Swapping residues in a minibinder against HxsD

The surface that the binder covered on HxsD, a His-Xaa-Ser system protein from Mucilaginibacter sp. OK283, comprised a helix, the loop after it, and a strand leading into another loop. The 80-residue minibinder laid its first helix mainly across the target's helix and adjoining loop, and paired its first strand with the target's strand.

Target sequence: MNKEEKIYELSGIVLRYLTKKITENLRRLYMDVDFQENNIILTAYFETEPSCIELDLLDDIVTNSMVAIADFSVEARVKLFEDFRYDEKHDDLIFAFFDETEYDYDL

Starting binder: MDLAELFNALLEVVDEVLRRPDVFYMRIEGHKESGFSIVTLFIRKKDGDDVEVEIEVDDDESVDDAVDRFRDEVEEVLNS

Modelled complex:
């Protein structure tokens, strides 16, 4: 299995654990895979500073994914959407929330 | 209903679909409009086919009705 196919496999596993964990404050969830360290970074962009509840929900996604993905560690990064740049490069986009005012750069 | 409530409900259908042996990868996107939301599910099957399911949901539609429509559309696309 090549790296691109592995990335898609891992993304599908993470996606399964999003159910009941999404709030309107979550705008993007990206995944990046470090194959040398076998580490997955989930980058979550929130519209406003996430609440303690939202941080717990994100931690649930990380924990459940790590149990399901035996050979990889999983960790999260929290960022604010005001810092998001549309030219960022990530291995995969797992979740996106677009509102009426947003330019769509994810073609 | 709001888009987050809709997503969380539709992700239960997504989980059912991801357990199918013929499904390889899925991605879900939401787009909020004035008075309605659009949810798009992209599915890559293991045989290499890509399929897409799109549902438009009015803000005053019940979540259960939207989920039922979504499941029906997904089953139709995957079983065709």
């Amino acid at each position: 299995m090549n790296k691109e196919e592995k990335i898609y496999e891992l993304s599908g596993i993470v996606l399964r654990y999003l159910t009941k964990k999404i709030t309107e404050n979550l705008r993007r969830l990206y995944m990046d895979v470090d194959f040398q360290e076998n580490n997955i970074i989930l980058t979550a962009y929130f519209e406003t500073e996430p609440s303690c509840i939202e941080l717990d929900l994100l931690d649930d996604i990380v924990t459940n994914s790590m149990v399901a993905i035996a050979d990889f560690s999983v960790e999260a990064r929290v960022k604010l959407f005001e810092d998001f740049r549309y030219d960022e490069k990530h291995d995969d986009l797992i979740f996106a929330f677009f509102d009426e005012t947003e330019y769509d750069y994810d073609l | 209903m709001d888009l987050a409530e809709l997503f969380n409900a539709l992700l239960e259908v997504v989980d059912e679909v991801l357990r199918r042996p013929d499904v390889f990868y899925m991605r879900i996107e939401g787009h909020k409009e004035s008075g309605f939301s659009i949810v798009t599910l992209f599915i890559r099957k293991k045989d290499g086919d890509d399929v897409e399911v799109e549902i438009e949901v009015d803000d005053d539609e019940s979540v259960d009705d939207a989920v039922d429509r979504f499941r029906d559309e997904v089953e139709e696309v995957l079983n065709s």

All structures and binding outcomes here are predictions, with no experimental measurements behind them. Each variant was made from the best design so far, called the parent sequence. Residues belong to the binder unless marked as the target's.

1. D22S changed a loop aspartate that had no lasting contact with the target. With this swap, the predicted complex stayed about as strong as before, and the parent sequence was kept. Serine found no partner either, suggesting that the charge here mattered little.

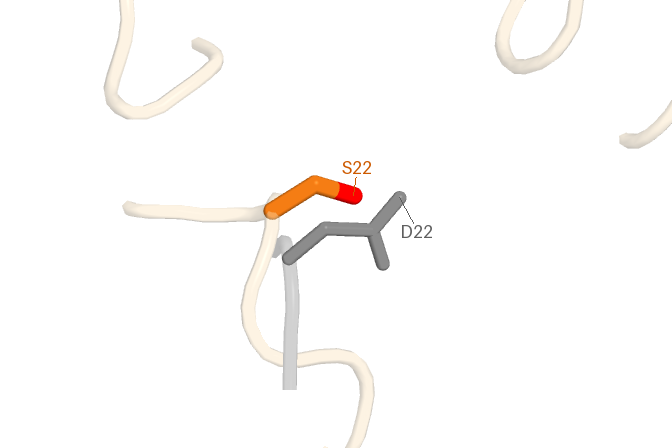
D22S, with the old side chain gray and the new one orange; target residues, blue in close-ups, are too distant to appear here. Here and below, any dashes link polar atoms that lie close in one sampled model; only those that persist from model to model count as bonds in the text.

2. L11I, D15A and R44A came together. Helix residue L11 had rested against target L18, T19 and I22, D15 had formed a salt bridge with target R16, and R44, on the second strand, had grazed target Y8. Neither variant nor parent sequence was clearly the better predicted binder, so the parent stayed. I11 kept only target T19, A15 touched target R16, and A44 made no contact. The salt bridge seemed dispensable, although a new hydrogen bond from N8 to the backbone of target K21 may have compensated.

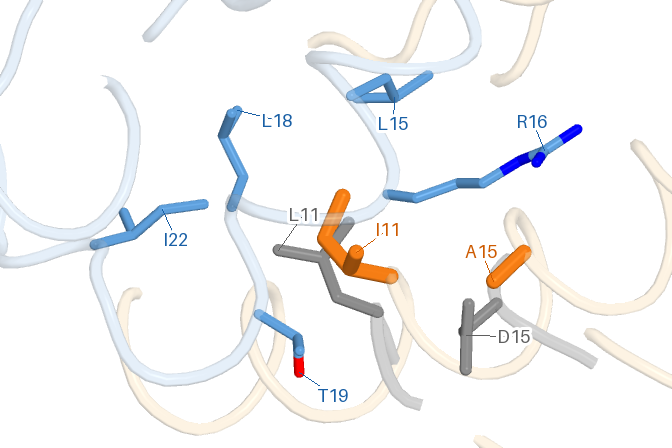
L11I and D15A beside target L15, R16, L18, T19 and I22.

3. V17A and V51A shortened residues without target contacts, while E33L replaced a first-strand glutamate lying near target E100. Predicted engagement of the target improved, and the variant became the parent sequence. L33 met target Y103, F7 reached target F97, and N8 bonded to the backbone of target K21. Relief of repulsion between the glutamates was a plausible cause, though E33L was never tested alone.

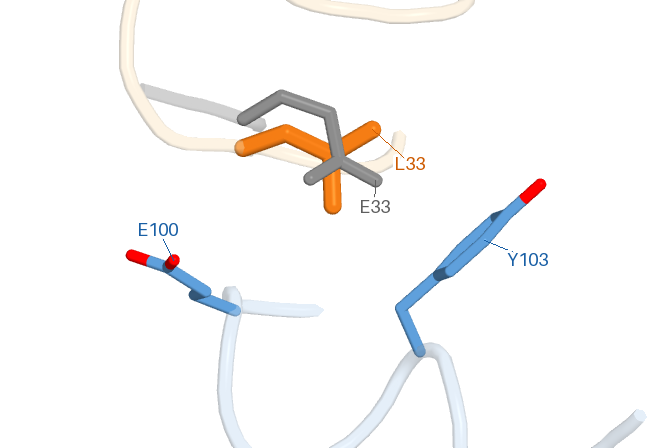
E33L with target E100 and Y103.

4. F7A removed a helix ring lying against target F95 and F97, and R19Y replaced an arginine near the likewise positive target R16. After these swaps, predicted affinity held about level, and neither was kept. A7 only brushed target F95, while Y19 leaned on target R16. Lost hydrophobic contact and relieved repulsion may have cancelled out.

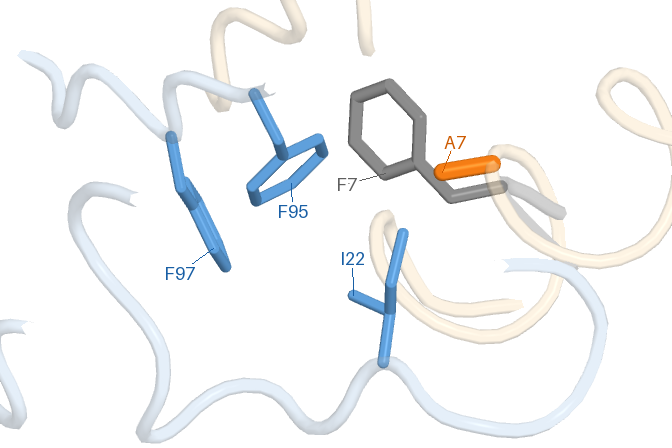
F7A with target I22, F95 and F97.

5. L3I, F7L and F24Q altered three hydrophobic residues: L3 had touched target F97, F7 target F95 and F97, and F24 target Y8. This variant was a stronger predicted binder than the parent sequence and replaced it. I3 added target E24, L7 lay between target I22 and F95, and Q24 stayed against target Y8. I28 gained a backbone hydrogen bond with target A96, so the swaps together may have let the strands pair more fully.

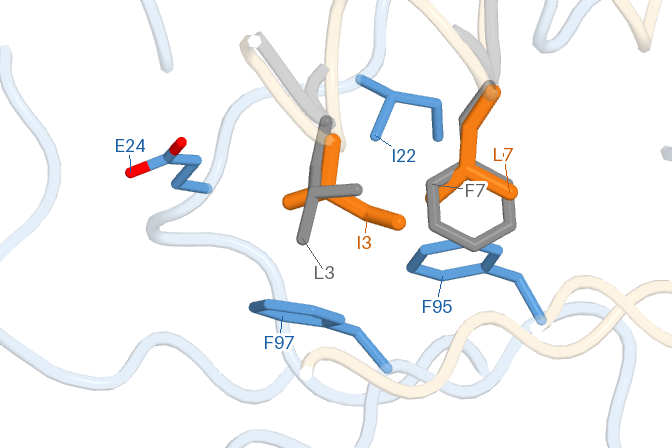
F7L and L3I among target I22, E24, F95 and F97.

6. E12D, D15N and G30S spanned helix and strand. E12 had skimmed target T19 and K20, D15 had paired with target R16, and G30 had shared backbone hydrogen bonds with target A96 and F98. Modelled in complex, the variant seemed a far weaker binder and was dropped. D12 bonded to target T19, N15 bonded to the backbone of target R16, and S30 preserved the strand pairing, but R44 lost a hydrogen bond to target Y8. Since variant 2 had tolerated losing the salt bridge, the swaps at 12 and 30 were the likelier suspects.

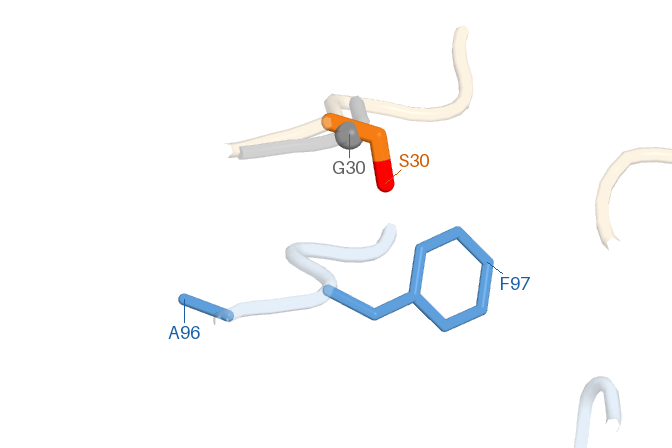
G30S next to target A96 and F97.

7. L11Y, L18V and E29I were combined. L11 had contacted target L18, T19 and I22, binder L18 had met target L15 and R16, and E29 had lain against target F98. Owing to these swaps, the predicted complex weakened greatly, and the parent sequence stood. Y11 added target L15, V18 scarcely reached target R16, and I29 retained target F98. The D15 salt bridge and I28 backbone bond disappeared, perhaps because the bulky tyrosine shifted the binder.

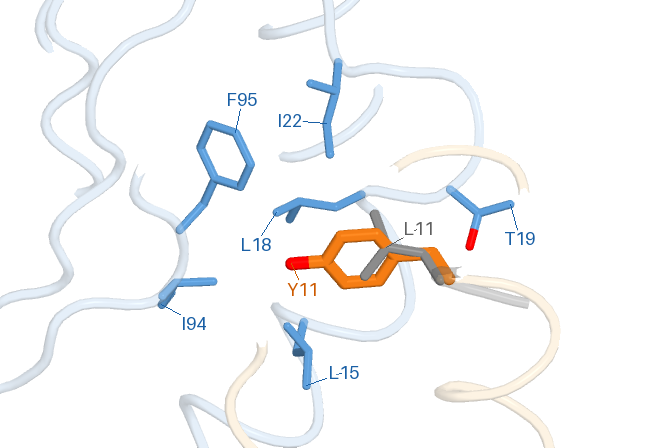
L11Y amid target L15, L18, T19, I22, I94 and F95.

8. L18F enlarged a helix residue touching target L15 and R16, and G30I added a side chain where the backbone paired with target A96 and F98. Of the two designs, the parent sequence was by far the better predicted binder and was retained. F18 added target G12, and I30 met target F97 while I3 lost it. A branched side chain at 30 may have crowded the start of the helix away.

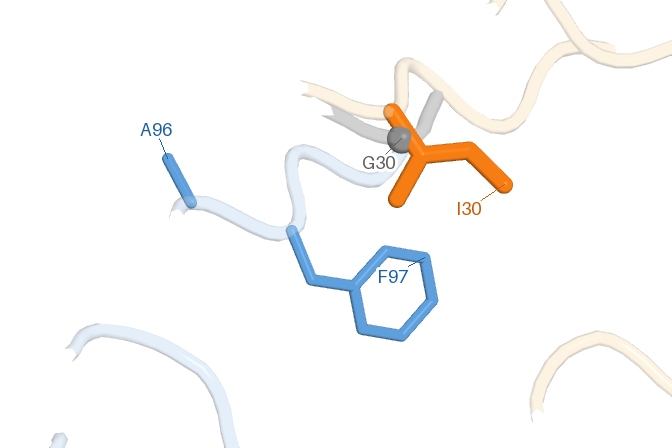
G30I beside target A96 and F97.

9. E29Q neutralized a strand residue resting on target F98. Predicted engagement was comparable to that of the parent sequence, which remained. Q29 touched target A96 as well, and H31 bonded to the backbone of target D99, but S34 lost its backbone bond to target E100. These small changes apparently balanced.

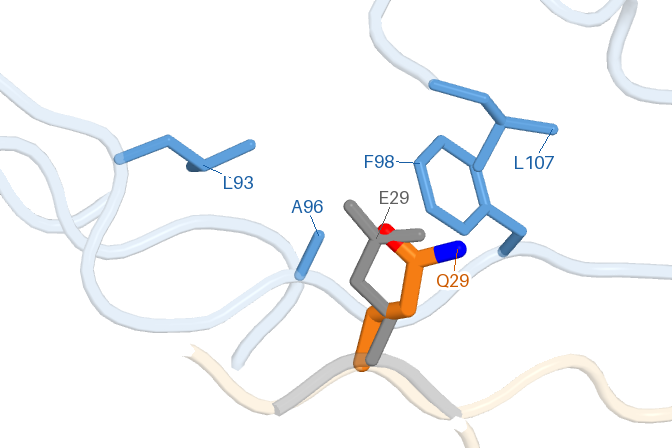
E29Q with target L93, A96, F98 and L107.

10. H31E replaced a strand histidine lying on target F98, and S34P a loop serine whose backbone had bonded to target E100. As a result, predicted affinity increased, and both swaps entered the parent sequence. E31 contacted target F98 and E100, while P34 and K32 met target T101. The added contact, or a loop stiffened by proline, may have outweighed placing another negative charge near target E100.

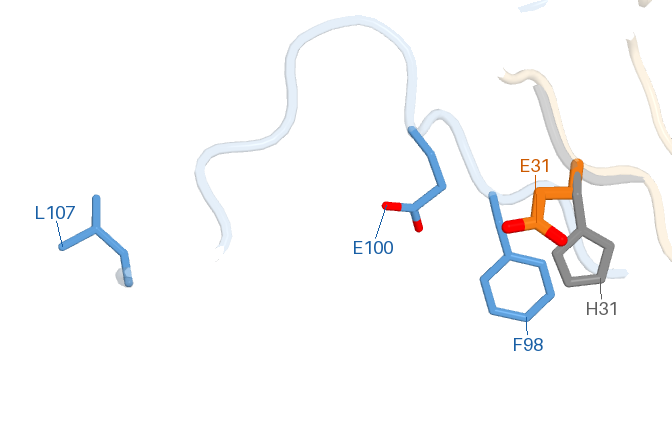
H31E with target F98, E100 and L107.

11. N8D changed a helix asparagine whose side chain had hydrogen-bonded to the backbone of target K20, K21 and I22. The variant was a much weaker predicted binder than the parent sequence and was discarded. D8 gained a salt bridge with target K20 but, of those backbone partners, kept only that one. Asparagine's amide can donate hydrogen bonds, whereas aspartate's carboxylate only accepts them, which probably explained the loss.

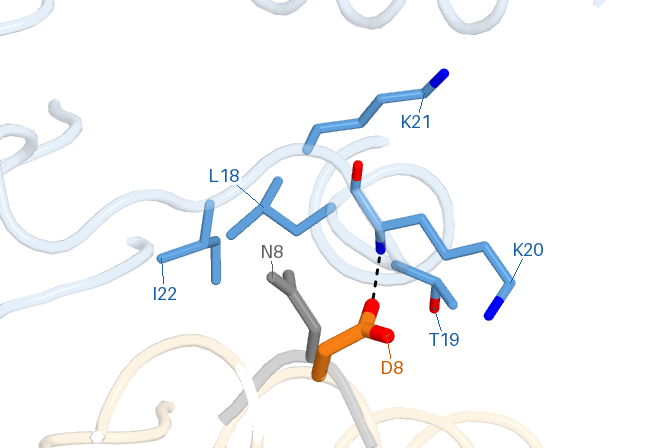
N8D against target L18, T19, K20, K21 and I22.

12. L7N, I28V and R44E affected the helix and two strands. L7 had nestled against target I22 and F95, the I28 backbone had paired with target A96, and R44 had bonded to target Y8. In the model, this variant appeared far weaker and was set aside. It could not be placed reliably on the target, leaving no contacts to interpret. A polar asparagine facing a hydrophobic patch was one possible cause.

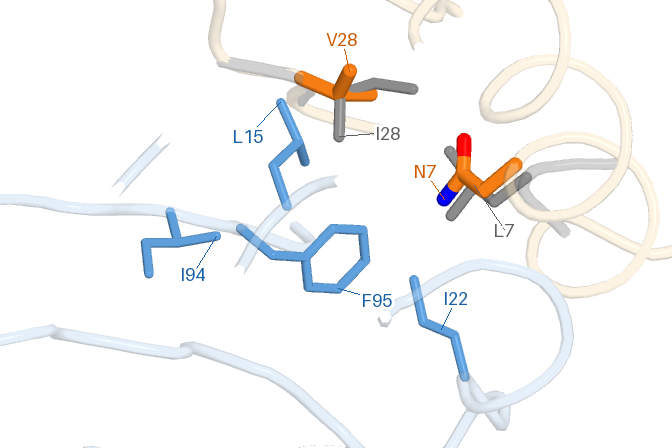
I28V and L7N with target L15, I22, I94 and F95.

13. L7M replaced the leucine touching target I22 and F95, and G30I the glycine paired with target A96 and F98. Owing to the pair, the computed complex weakened sharply, and neither swap was kept. M7 retained only target F95, while I30 kept the backbone bonds and pressed against target F95 and F97. A second large loss involving G30I, with a different companion, pointed toward limited room at 30.

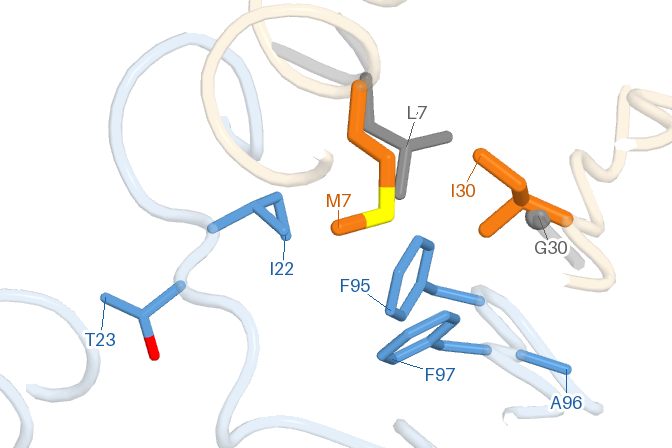
G30I and L7M among target I22, T23, F95, A96 and F97.

14. E5D shortened a helix glutamate with no persistent target contact. Neither design emerged as the better predicted binder, so the parent sequence continued. D5 also stayed clear of the target and carried the same charge, presumably leaving the interface undisturbed.

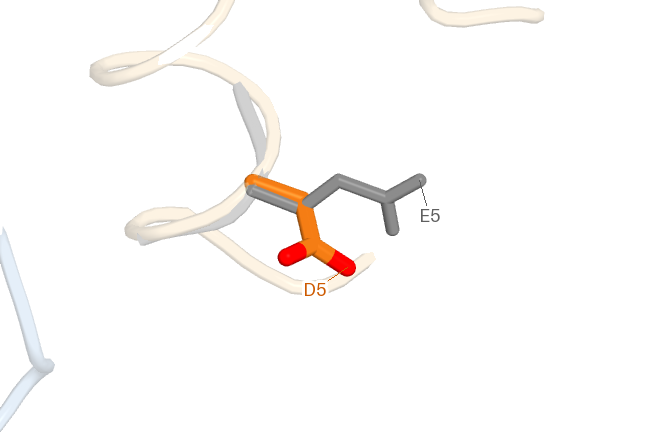
E5D, with no target residue near enough to draw.

15. E31P and R44H replaced a glutamate lying against target F98 and E100 and an arginine bonded to target Y8. Predicted engagement was greatly reduced relative to the parent sequence, which stayed. P31 retained target F98, H44 lost contact, and helix residues I3, L7 and N8 each gave up an interaction. Proline lacks a backbone amide hydrogen and may have distorted the strand, though the lost arginine bond could also have contributed.

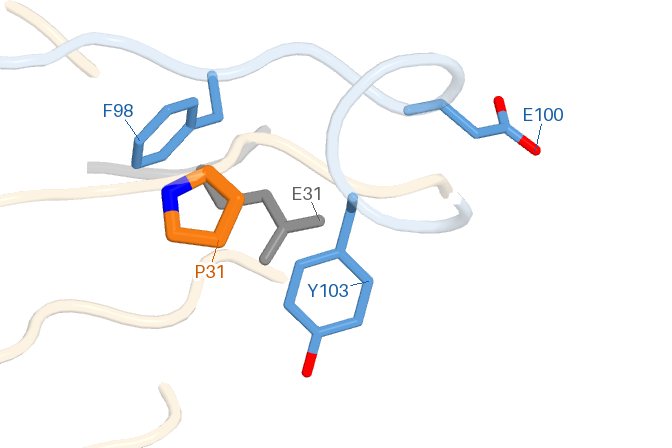
E31P with target F98, E100 and Y103.

16. M1P changed the first residue, which had no regular contact with the target. Modelled in complex, the variant seemed a stronger binder and became the parent sequence. P1 made no lasting contact either, so the contacts did not explain the gain.

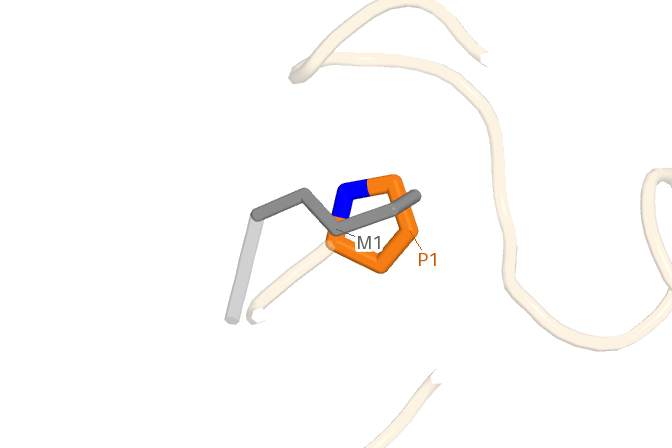
M1P, with no target residue within drawing distance.

17. Y25F removed the hydroxyl from a strand tyrosine that had touched target Y8, S11 and D92 and hydrogen-bonded to target D92 and the backbone of target L93. As a result, predicted affinity decreased, and tyrosine was retained. F25 kept the ring contacts but lost those bonds, and R44 lost its bond to target Y8. The hydroxyl therefore seemed to help anchor this end of the strand.

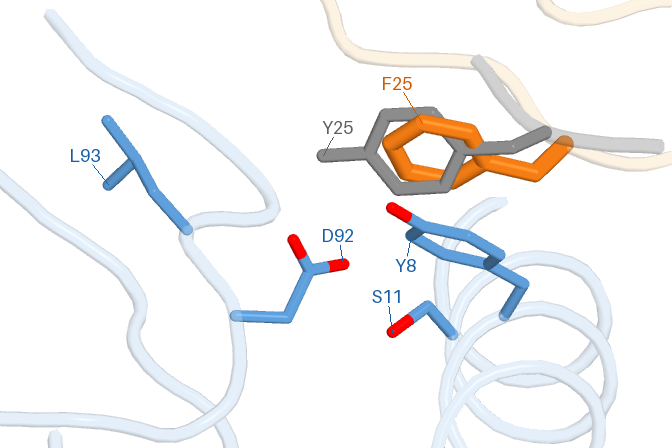
Y25F surrounded by target Y8, S11, D92 and L93.

18. L11A, E12D and R27V shortened three side chains. L11 had lain against target L18, T19 and I22, E12 against target T19, and R27 against target L93. The variant was predicted to bind far more weakly than the parent sequence and was dropped. A11 touched target T19 and K20, D12 grazed target K20, and V27 kept target L93, while Y25 parted from target D92. Alanine was probably too small to replace leucine's hydrophobic contacts, but the other swaps remained suspects.

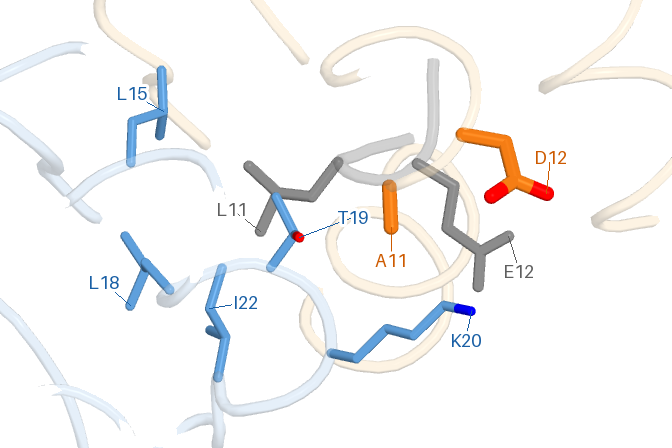
L11A and E12D near target L15, L18, T19, K20 and I22.

19. M26I, R27F and G30V all lay in the first strand. M26 had brushed target L15, R27 had touched target L93, and G30 had paired with target A96 and F98. Owing to these swaps, the predicted complex weakened severely, and the parent sequence stood. I26 met target L15, F27 spread across target L93 through A96, and V30 added target F95 and F97. The extra hydrophobic contact may have been outweighed by crowding at 30.

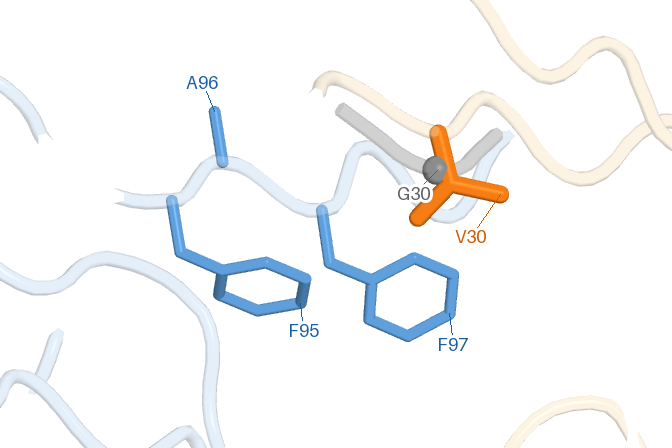
G30V beside target F95, A96 and F97.

The best design was variant 16, predicted to bind far better than the start. It carried M1P, L3I, F7L, V17A, F24Q, H31E, E33L, S34P and V51A.

Final binder: PDIAELLNALLEVVDEALRRPDVQYMRIEGEKLPGFSIVTLFIRKKDGDDAEVEIEVDDDESVDDAVDRFRDEVEEVLNS

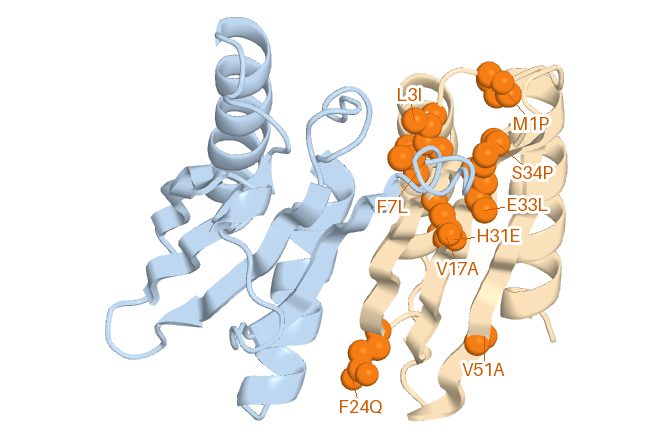
The final complex, with the target pale blue, the binder pale orange and side chains that differ from the start as orange spheres.

Along the binder's helix, the predictions favored medium-sized aliphatic side chains: I3 and L7 against target I22, F95 and F97, L11 against target L18, T19 and I22, and binder L18 against the target's helix. Position 11 accepted isoleucine, whereas variants carrying tyrosine or alanine there fared badly. Single swaps gave the clearest evidence for two polar groups, the N8 amide facing the target's loop backbone and the Y25 hydroxyl facing target D92 and L93. The D15 salt bridge appeared less essential.

Along the strand, the predictions favored backbone pairing of I28, G30 and K32 with target A96, F98 and E100, followed by leucine at 33 and proline at 34. They argued against aspartate at 8 and phenylalanine at 25 and, on evidence from combined swaps only, against proline at 31 or replacing glycine at 30, even where a larger residue added contact with the target.